The target was a bacterial MIP18 family-like domain-containing protein, and the sequence used may represent just one domain of it.

Target sequence: MVTRKEILDLLRTIHDPETDMNIVELCLVNDVQIRDGGATVIVDMGFQRKNPDCKACIPLAWYIQGKIIQKIERAVSRLPGVGTVEVLSN

The site comprised a largely helical stretch and neighbouring loops. The binder was a 66-residue minibinder with three helices.

Starting binder: SLEKFKTFEDFESVARELFKKLEKENPKFSEKYFKLFIKEAKKDPKKRKKMKKMMAEIIEDIEEEN

Predicted complex (target, then binder):
Amino acid sequence: MVTRKEILDLLRTIHDPETDMNIVELCLVNDVQIRDGGATVIVDMGFQRKNPDCKACIPLAWYIQGKIIQKIERAVSRLPGVGTVEVLSN
Amino acid sequence: SLEKFKTFEDFESVARELFKKLEKENPKFSEKYFKLFIKEAKKDPKKRKKMKKMMAEIIEDIEEEN
Repeated sequence: MVTRKEILDLLRTIHDPETDMNIVELCLVNDVQIRDGGATVIVDMGFQRKNPDCKACIPLAWYIQGKIIQKIERAVSRLPGVGTVEVLSN
Repeated sequence: SLEKFKTFEDFESVARELFKKLEKENPKFSEKYFKLFIKEAKKDPKKRKKMKKMMAEIIEDIEEEN
């Protein structure tokens, strides 16, 4: 059975390329929800509140965020006991 | 002046090549957006530094995937 601690520890290995800080340190992770013992894991990311105040930067920011989402999905889905992984962008 | 790039022409050249690659995946990286991106980078050195970091991150990411 996967735990919230195991998921958060794994997320700490994923860094934001801009700052070289991990996504948990940056307070980018709003919540982690585990359903049915890990059959569904939901990772709620706070990308909306971290979007830059530079309009010309926004599409690049969304591209970077998409890459982080892919890293989360790959990493969490490889954990024993995890079924479906869903990453929310809020 | 550009921090990692020696001239603004270097910055513009790097951005143009990156936008060409990204446009293949996402048409939002159009010539219209490129011109806006360059215009904003020319006006504001703080934004230009942030833009340089973001581009460097994406370029490194692309190179690792290849």

On the target, Ala56, Cys57, Pro59, Leu60, Ala61, Trp62, Tyr63 and Ile64 formed a mostly nonpolar surface, with Lys67 further along the helix and Pro17 and Glu18 in a nearby loop. All structures and effects on binding were computed, and none was measured.

The first step was Ile58Ala, in the binder's third helix, where the isoleucine lay against target Leu60, Tyr63 and Ile64. The change was predicted to be neutral, and the starting design remained the current lead. Alanine reached only target Tyr63, and binder Phe37 lost its contact with target Ala56, so the full bulk of isoleucine seemed dispensable.

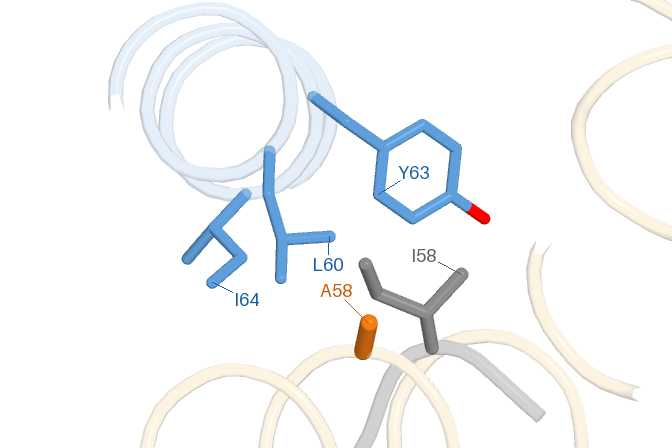
Ile58Ala, with the old side chain in gray, the new one in orange, and target Leu60, Tyr63 and Ile64 in blue. Throughout, dashed lines are the polar contacts of just the one model drawn; the text follows the consensus of the predictions, so the two can differ.

Next came Glu57Ile, also in the third helix, replacing a glutamate that rested on target Pro17. It was predicted to boost binding greatly and gave a new lead. Isoleucine touched target Pro17, Glu18 and Ile64, while hydrogen bonds appeared from binder Lys53 to the backbone of target Glu18 and from binder Asp61 to target Tyr63. The change probably both added nonpolar contact and removed a negative charge from beside an acidic loop.

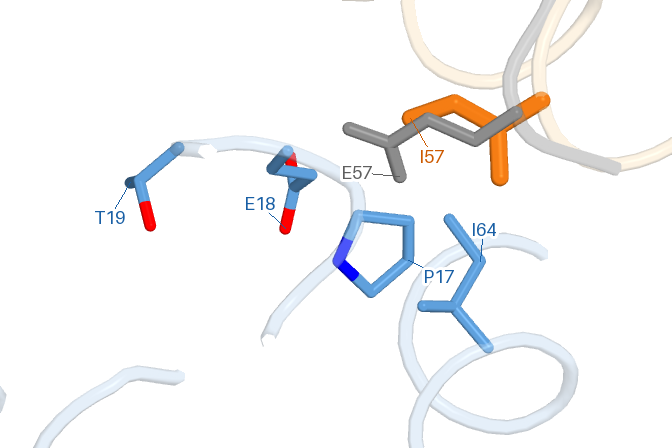
Glu57Ile with target Pro17, Glu18, Thr19 and Ile64.

Ile57Leu then exchanged that isoleucine, set among target Pro17, Glu18 and Ile64, for its isomer. The modelled interaction got weaker, and isoleucine stayed. Leucine kept both loop contacts but lost target Ile64. Hydrophobicity alone was apparently insufficient, and isoleucine's branching close to the backbone may have better suited the space between loop and helix.

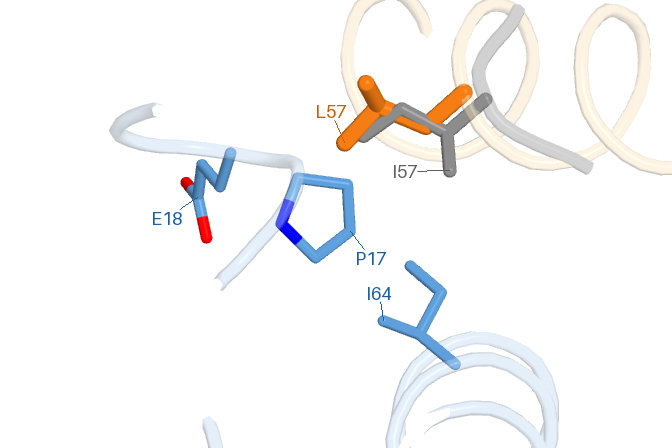
Ile57Leu with target Pro17, Glu18 and Ile64.

The fourth step paired Lys50Arg and Glu65Gln in the third helix. Binder Lys50 had formed a salt bridge with target Glu18 and touched target Pro52, while Glu65 had paired with target Lys67. The combination was predicted to be beneficial, and both changes were carried forward. Arginine retained the salt bridge, lay along Glu18 and hydrogen-bonded to the backbone of the target's own Lys50. Gln65 only grazed target Tyr63 and Lys67, and binder Met51 gained contact with target Ala56. Arginine's ability to engage several partners was a plausible cause, though neither change was tested alone.

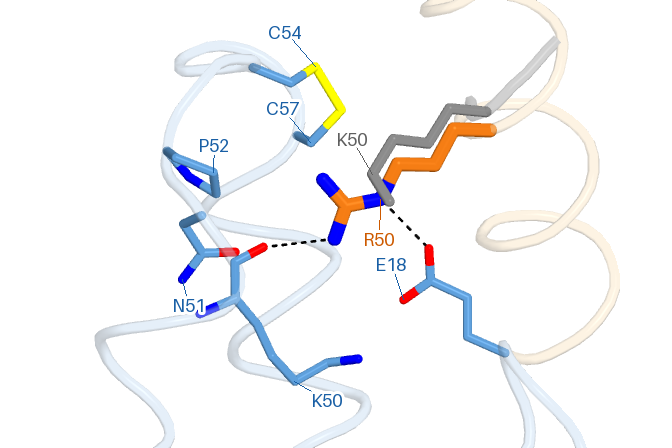
Binder Lys50Arg with target Glu18, Lys50, Asn51 and Pro52.

Phe19Val, Phe29Leu and Asp61Glu were made together. Phe19, in the first helix, had brushed target Leu60, and Phe29, in the following loop, had covered target Pro59 and Leu60. Asp61, in the third helix, had held a hydrogen bond to target Tyr63 and a salt bridge to target Lys67. The set was predicted to diminish binding and was dropped. Val19 had no lasting contact, Leu29 touched only Pro59, and Glu61 lay against Tyr63 and Lys67 without either polar interaction. The smaller nonpolar groups or the longer acid could have been responsible.

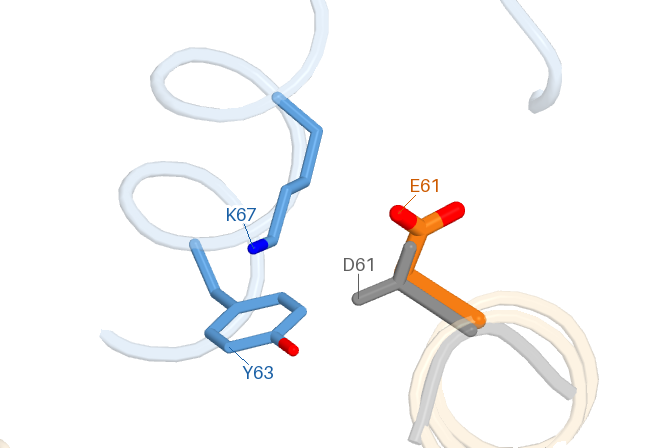
Asp61Glu with target Tyr63 and Lys67.

The sixth step combined Met51Gln and Glu64Ala in the third helix. Met51 had sat against target Ala56 and Cys57, whereas Glu64 had no regular partner on the target. The pair was predicted to be deleterious, and the current lead stood. Gln51 only skimmed target Ala56, Cys57 and Leu60, and Ala64 stayed out of contact. A polar amide facing nonpolar surface seemed the likelier cause.

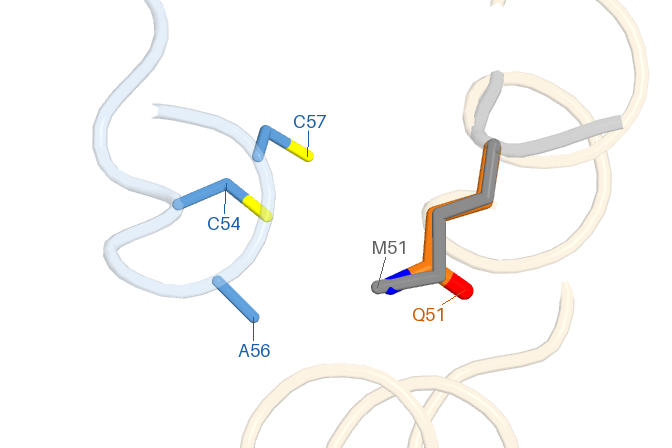
Met51Gln with target Cys54, Ala56 and Cys57.

Leu36Phe altered a second-helix residue that made no consistent contact with the target. The modelled interaction was essentially unchanged, and the current lead kept leucine. The ring did reach target Lys55 and Ala56, a reminder that an added contact need not improve predicted binding.

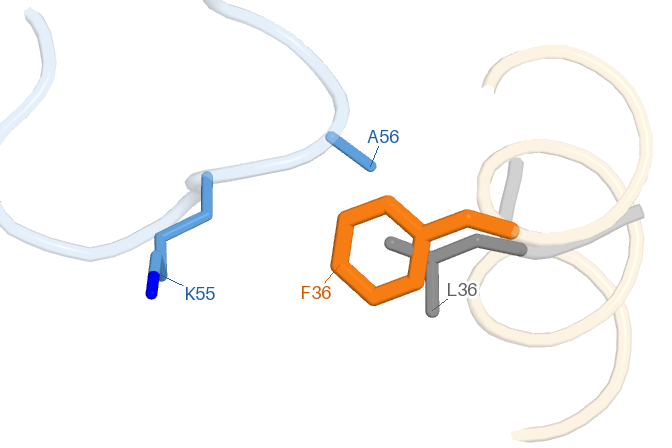
Leu36Phe with target Lys55 and Ala56.

The eighth step comprised Asp10Glu, Arg50Lys and Ile57Glu. Asp10, in the first helix, had been outside the interface. Arg50 had engaged target Glu18 and the target backbone, and Ile57 had touched target Pro17, Glu18 and Ile64. The modelled interaction got much weaker, and none of the changes was kept. Neither Glu10 nor binder Lys50 held a contact. Glu57 still touched target Pro17 and Ile64 but brought its charge close to target Asp16 and Glu18. Repulsion there would fit the large effect of the opposite change earlier, although losing arginine may have contributed.

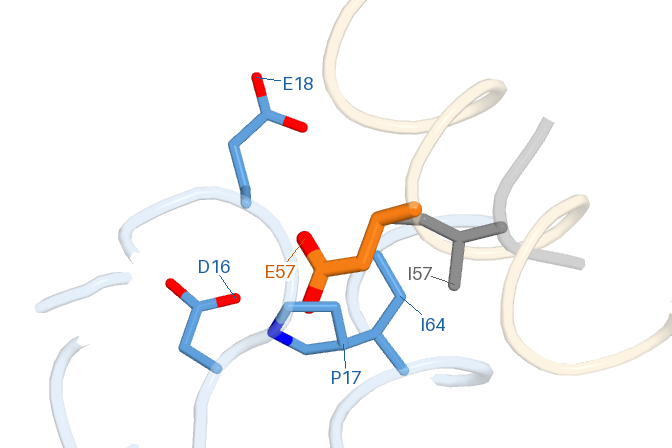
Ile57Glu with target Asp16, Pro17, Glu18 and Ile64.

Glu25Ile, Leu36Phe and Ile58Val followed. Neither Glu25, in the first helix, nor Leu36 had engaged the target consistently, while binder Ile58 had met target Leu60, Tyr63 and Ile64. The trio was predicted to boost binding, and this design became the current lead. Ile25 lay against target Trp62 and Tyr63, Phe36 reached target Lys55 and Ala56, and Val58 preserved isoleucine's contacts. In the first helix, Leu18 gained target Leu60, and Phe19 and Leu22 gained target Pro59, although Phe29 left target Leu60 and Met51 left target Ala56. Since Leu36Phe alone had appeared neutral, closer packing of the first helix was a reasonable explanation, but Ile25 was not isolated.

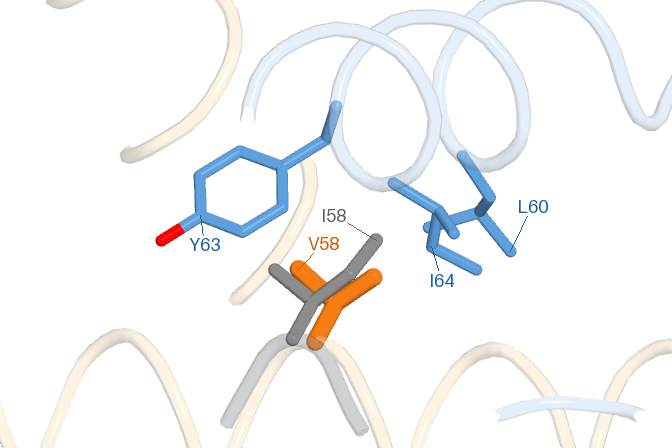
Ile58Val with target Leu60, Tyr63 and Ile64.

The tenth step, Lys46Arg, concerned a third-helix lysine with no stable target contact. It was predicted to be neutral and was not adopted. Binder Phe37 regained target Ala56, but the arginine itself found no partner, which probably explained the lack of effect.

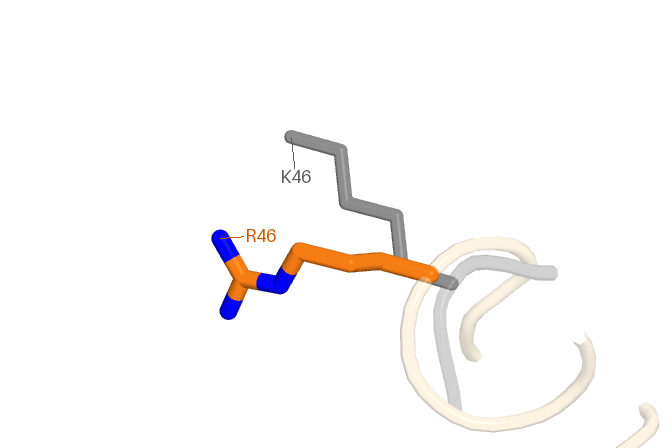
Lys46Arg, with no target residue near enough to be drawn.

Phe19Asp, Leu22Phe and Phe29Arg replaced three residues that all touched target Pro59, with Leu22 also meeting target Tyr63 and Phe29 target Trp62. The set was predicted to be strongly deleterious and was discarded. Asp19 and Arg29 made no lasting contacts, and Phe22 lay on target Leu60 and Tyr63. Binder Leu18 and Ile25 lost target Leu60 and Trp62, respectively. The charges probably disrupted a nonpolar cluster around the proline, though the larger residue at 22 could also have mattered.

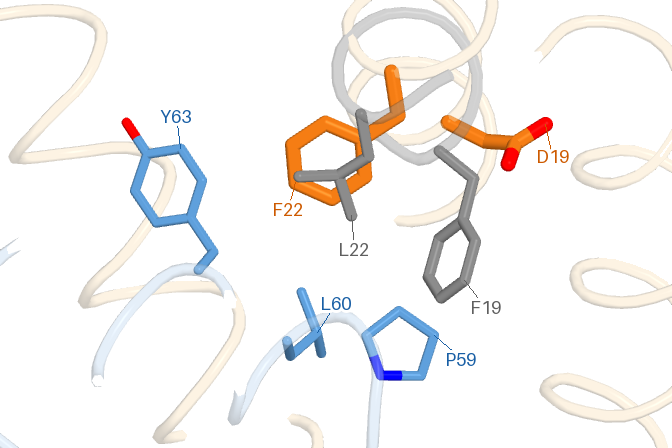
Leu22Phe and Phe19Asp with target Pro59, Leu60 and Tyr63.

Met54Phe changed a third-helix residue nestled among target Glu18, Cys57, Leu60, Ala61 and Ile64. The modelled interaction weakened, so methionine was retained. Phenylalanine touched the same residues, but binder Leu18, Phe19 and Leu22 lost contacts with target Leu60 or Pro59, while binder Lys28, Phe29 and Tyr33 gained others. The rigid ring may have shifted how the binder sat, where flexible methionine could adapt.

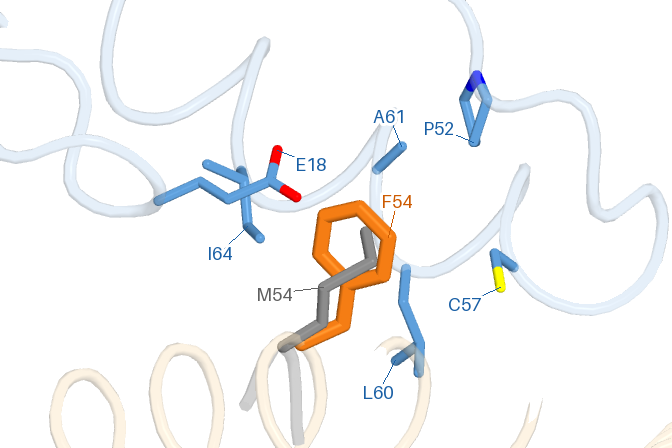
Met54Phe with target Glu18, Cys57, Leu60, Ala61 and Ile64.

The thirteenth step joined Asn26Trp, at a loop residue touching target Trp62, with Phe36Leu, at the ring lying on target Lys55 and Ala56. It was predicted to diminish binding and was set aside. Trp26 contacted target Trp62 and Tyr63, but binder Ile25 lost Trp62, and Leu36 kept only Ala56. Tryptophan may have displaced Ile25, or Phe36 may have counted for more in this lead than when tested alone.

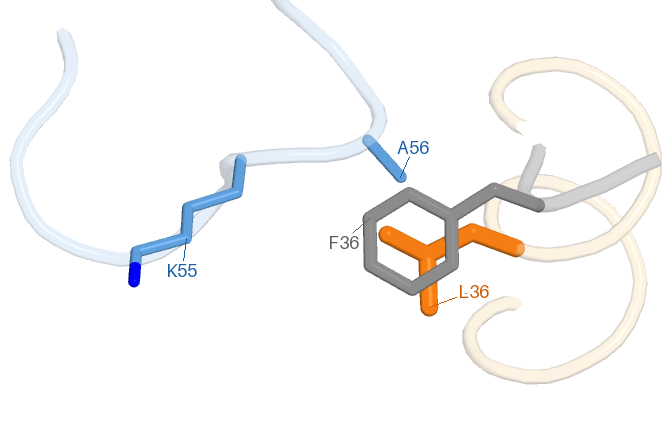
Phe36Leu with target Lys55 and Ala56.

Glu17Asp and Ile62Leu came next. Glu17, in the first helix, had no regular target contact, and Ile62, in the third, leaned on target Tyr63. The pair was predicted to be neutral, leaving the current lead in place. Asp17 remained unengaged and Leu62 still met Tyr63, suggesting that either aliphatic shape served there.

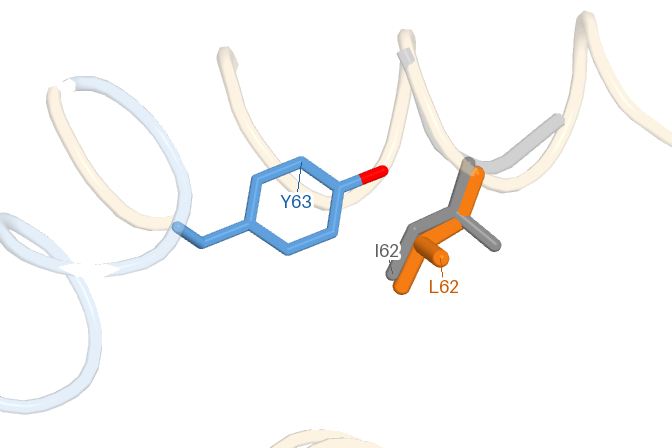
Ile62Leu with target Tyr63.

In the fifteenth step, Leu18Tyr accompanied Asp61Glu. Leu18 had touched target Leu60, and Asp61 had bonded with target Tyr63 and Lys67. The changes were predicted to diminish binding sharply and were not kept. Tyr18 had no stable contact, and Glu61 traded both partners for a salt bridge with target Lys71. Binder Phe19 and Leu22 came off target Pro59, and Leu22 off target Tyr63 too. The bulky tyrosine may have unseated the first helix, while glutamate again seemed too long to reproduce aspartate's bonds.

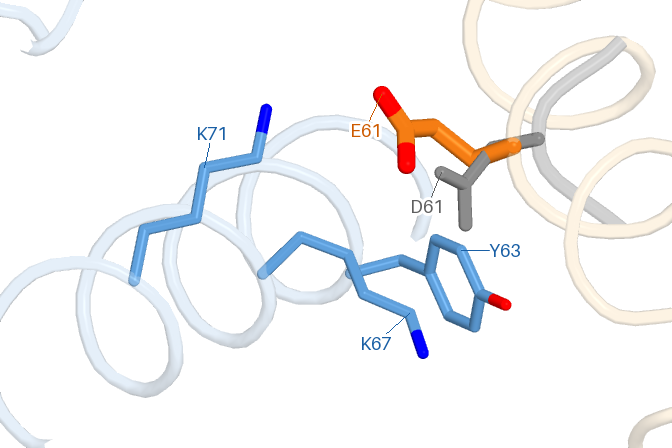
Asp61Glu with target Tyr63, Lys67 and Lys71.

Phe19Pro and Phe29Glu replaced two rings resting on target Pro59, the second also on target Trp62. The modelled interaction became far weaker, and both phenylalanines stayed. Neither new residue held a contact, and binder Ile25 and Asn26 lost target Trp62. Proline could have distorted the first helix, and glutamate was probably a poor match for the nonpolar surface.

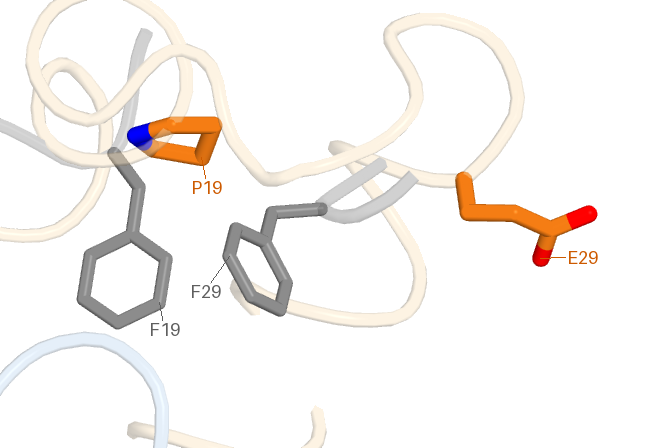
Phe29Glu and Phe19Pro, with the old binder laid onto the new pose and no target residue near enough to be drawn.

Lys47Met and Asp61Thr were both in the third helix. Lys47 had grazed target Asp53 and Cys54, and Asp61 had made its hydrogen bond to target Tyr63 and salt bridge to target Lys67. The pair was predicted to be strongly deleterious and was dropped. Met47 settled on Cys54, and Thr61 touched Tyr63 and Lys67 without either bond. Binder Arg50 also lost a hydrogen bond to target Asn51, and Met54 lost target Ile64. Removing aspartate's polar interactions seemed the likely cause, although Asp61 was never changed alone.

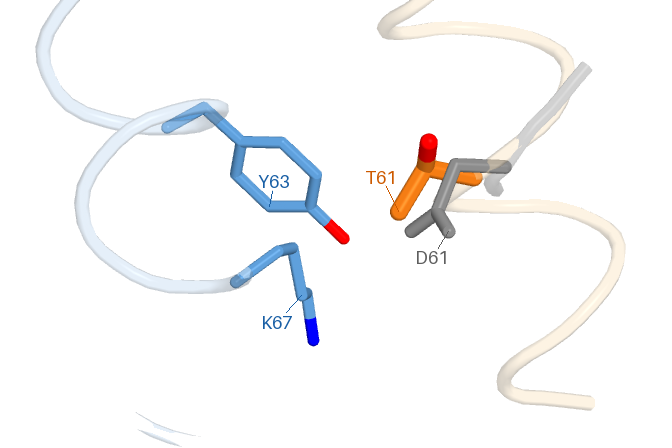
Asp61Thr with target Tyr63 and Lys67.

The best design overall came from the ninth step and carried Glu25Ile, Leu36Phe, Lys50Arg, Glu57Ile, Ile58Val and Glu65Gln. It was predicted to bind far better than the start, and its interface was modelled with confidence.

Final binder: SLEKFKTFEDFESVARELFKKLEKINPKFSEKYFKFFIKEAKKDPKKRKRMKKMMAIVIEDIEEQN

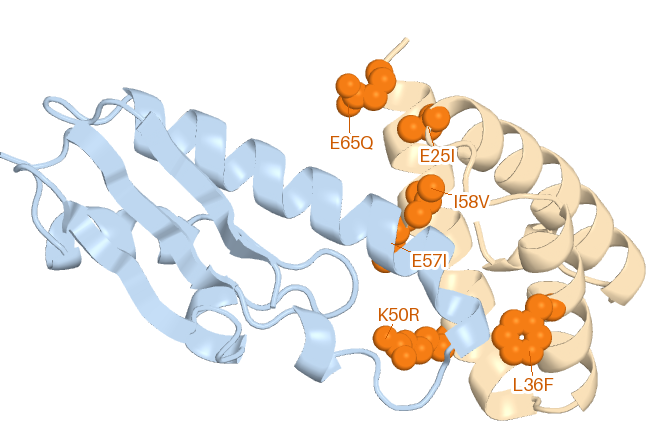
The whole final complex, with the target in pale blue, the binder in pale orange, and side chains that differ from the start as orange spheres.

The predictions favored a nonpolar binder face flanked by specific polar contacts. The clearest preference was for isoleucine at binder position 57, spanning target Pro17, Glu18 and Ile64, with flexible methionine at 54 against the target helix. Evidence from combined changes supported arginine at 50 for target Glu18 and nearby backbone, short aspartate at 61 for target Tyr63 and Lys67, and methionine at 51. It also supported nonpolar binder residues Leu18, Phe19, Leu22, Ile25 and Phe29 over target Pro59, Leu60, Trp62 and Tyr63. Binder position 58 tolerated smaller side chains, 62 accepted leucine, and phenylalanine at 36 added contact without a clear benefit of its own.

The predictions disfavored negative charge beside the target's acidic loop, leucine at binder position 57 and phenylalanine at 54. With less certainty about the individual changes, they also argued against charged residues at 19 and 29, proline at 19, bulky aromatics at 18 and 26, and glutamate or threonine in place of Asp61.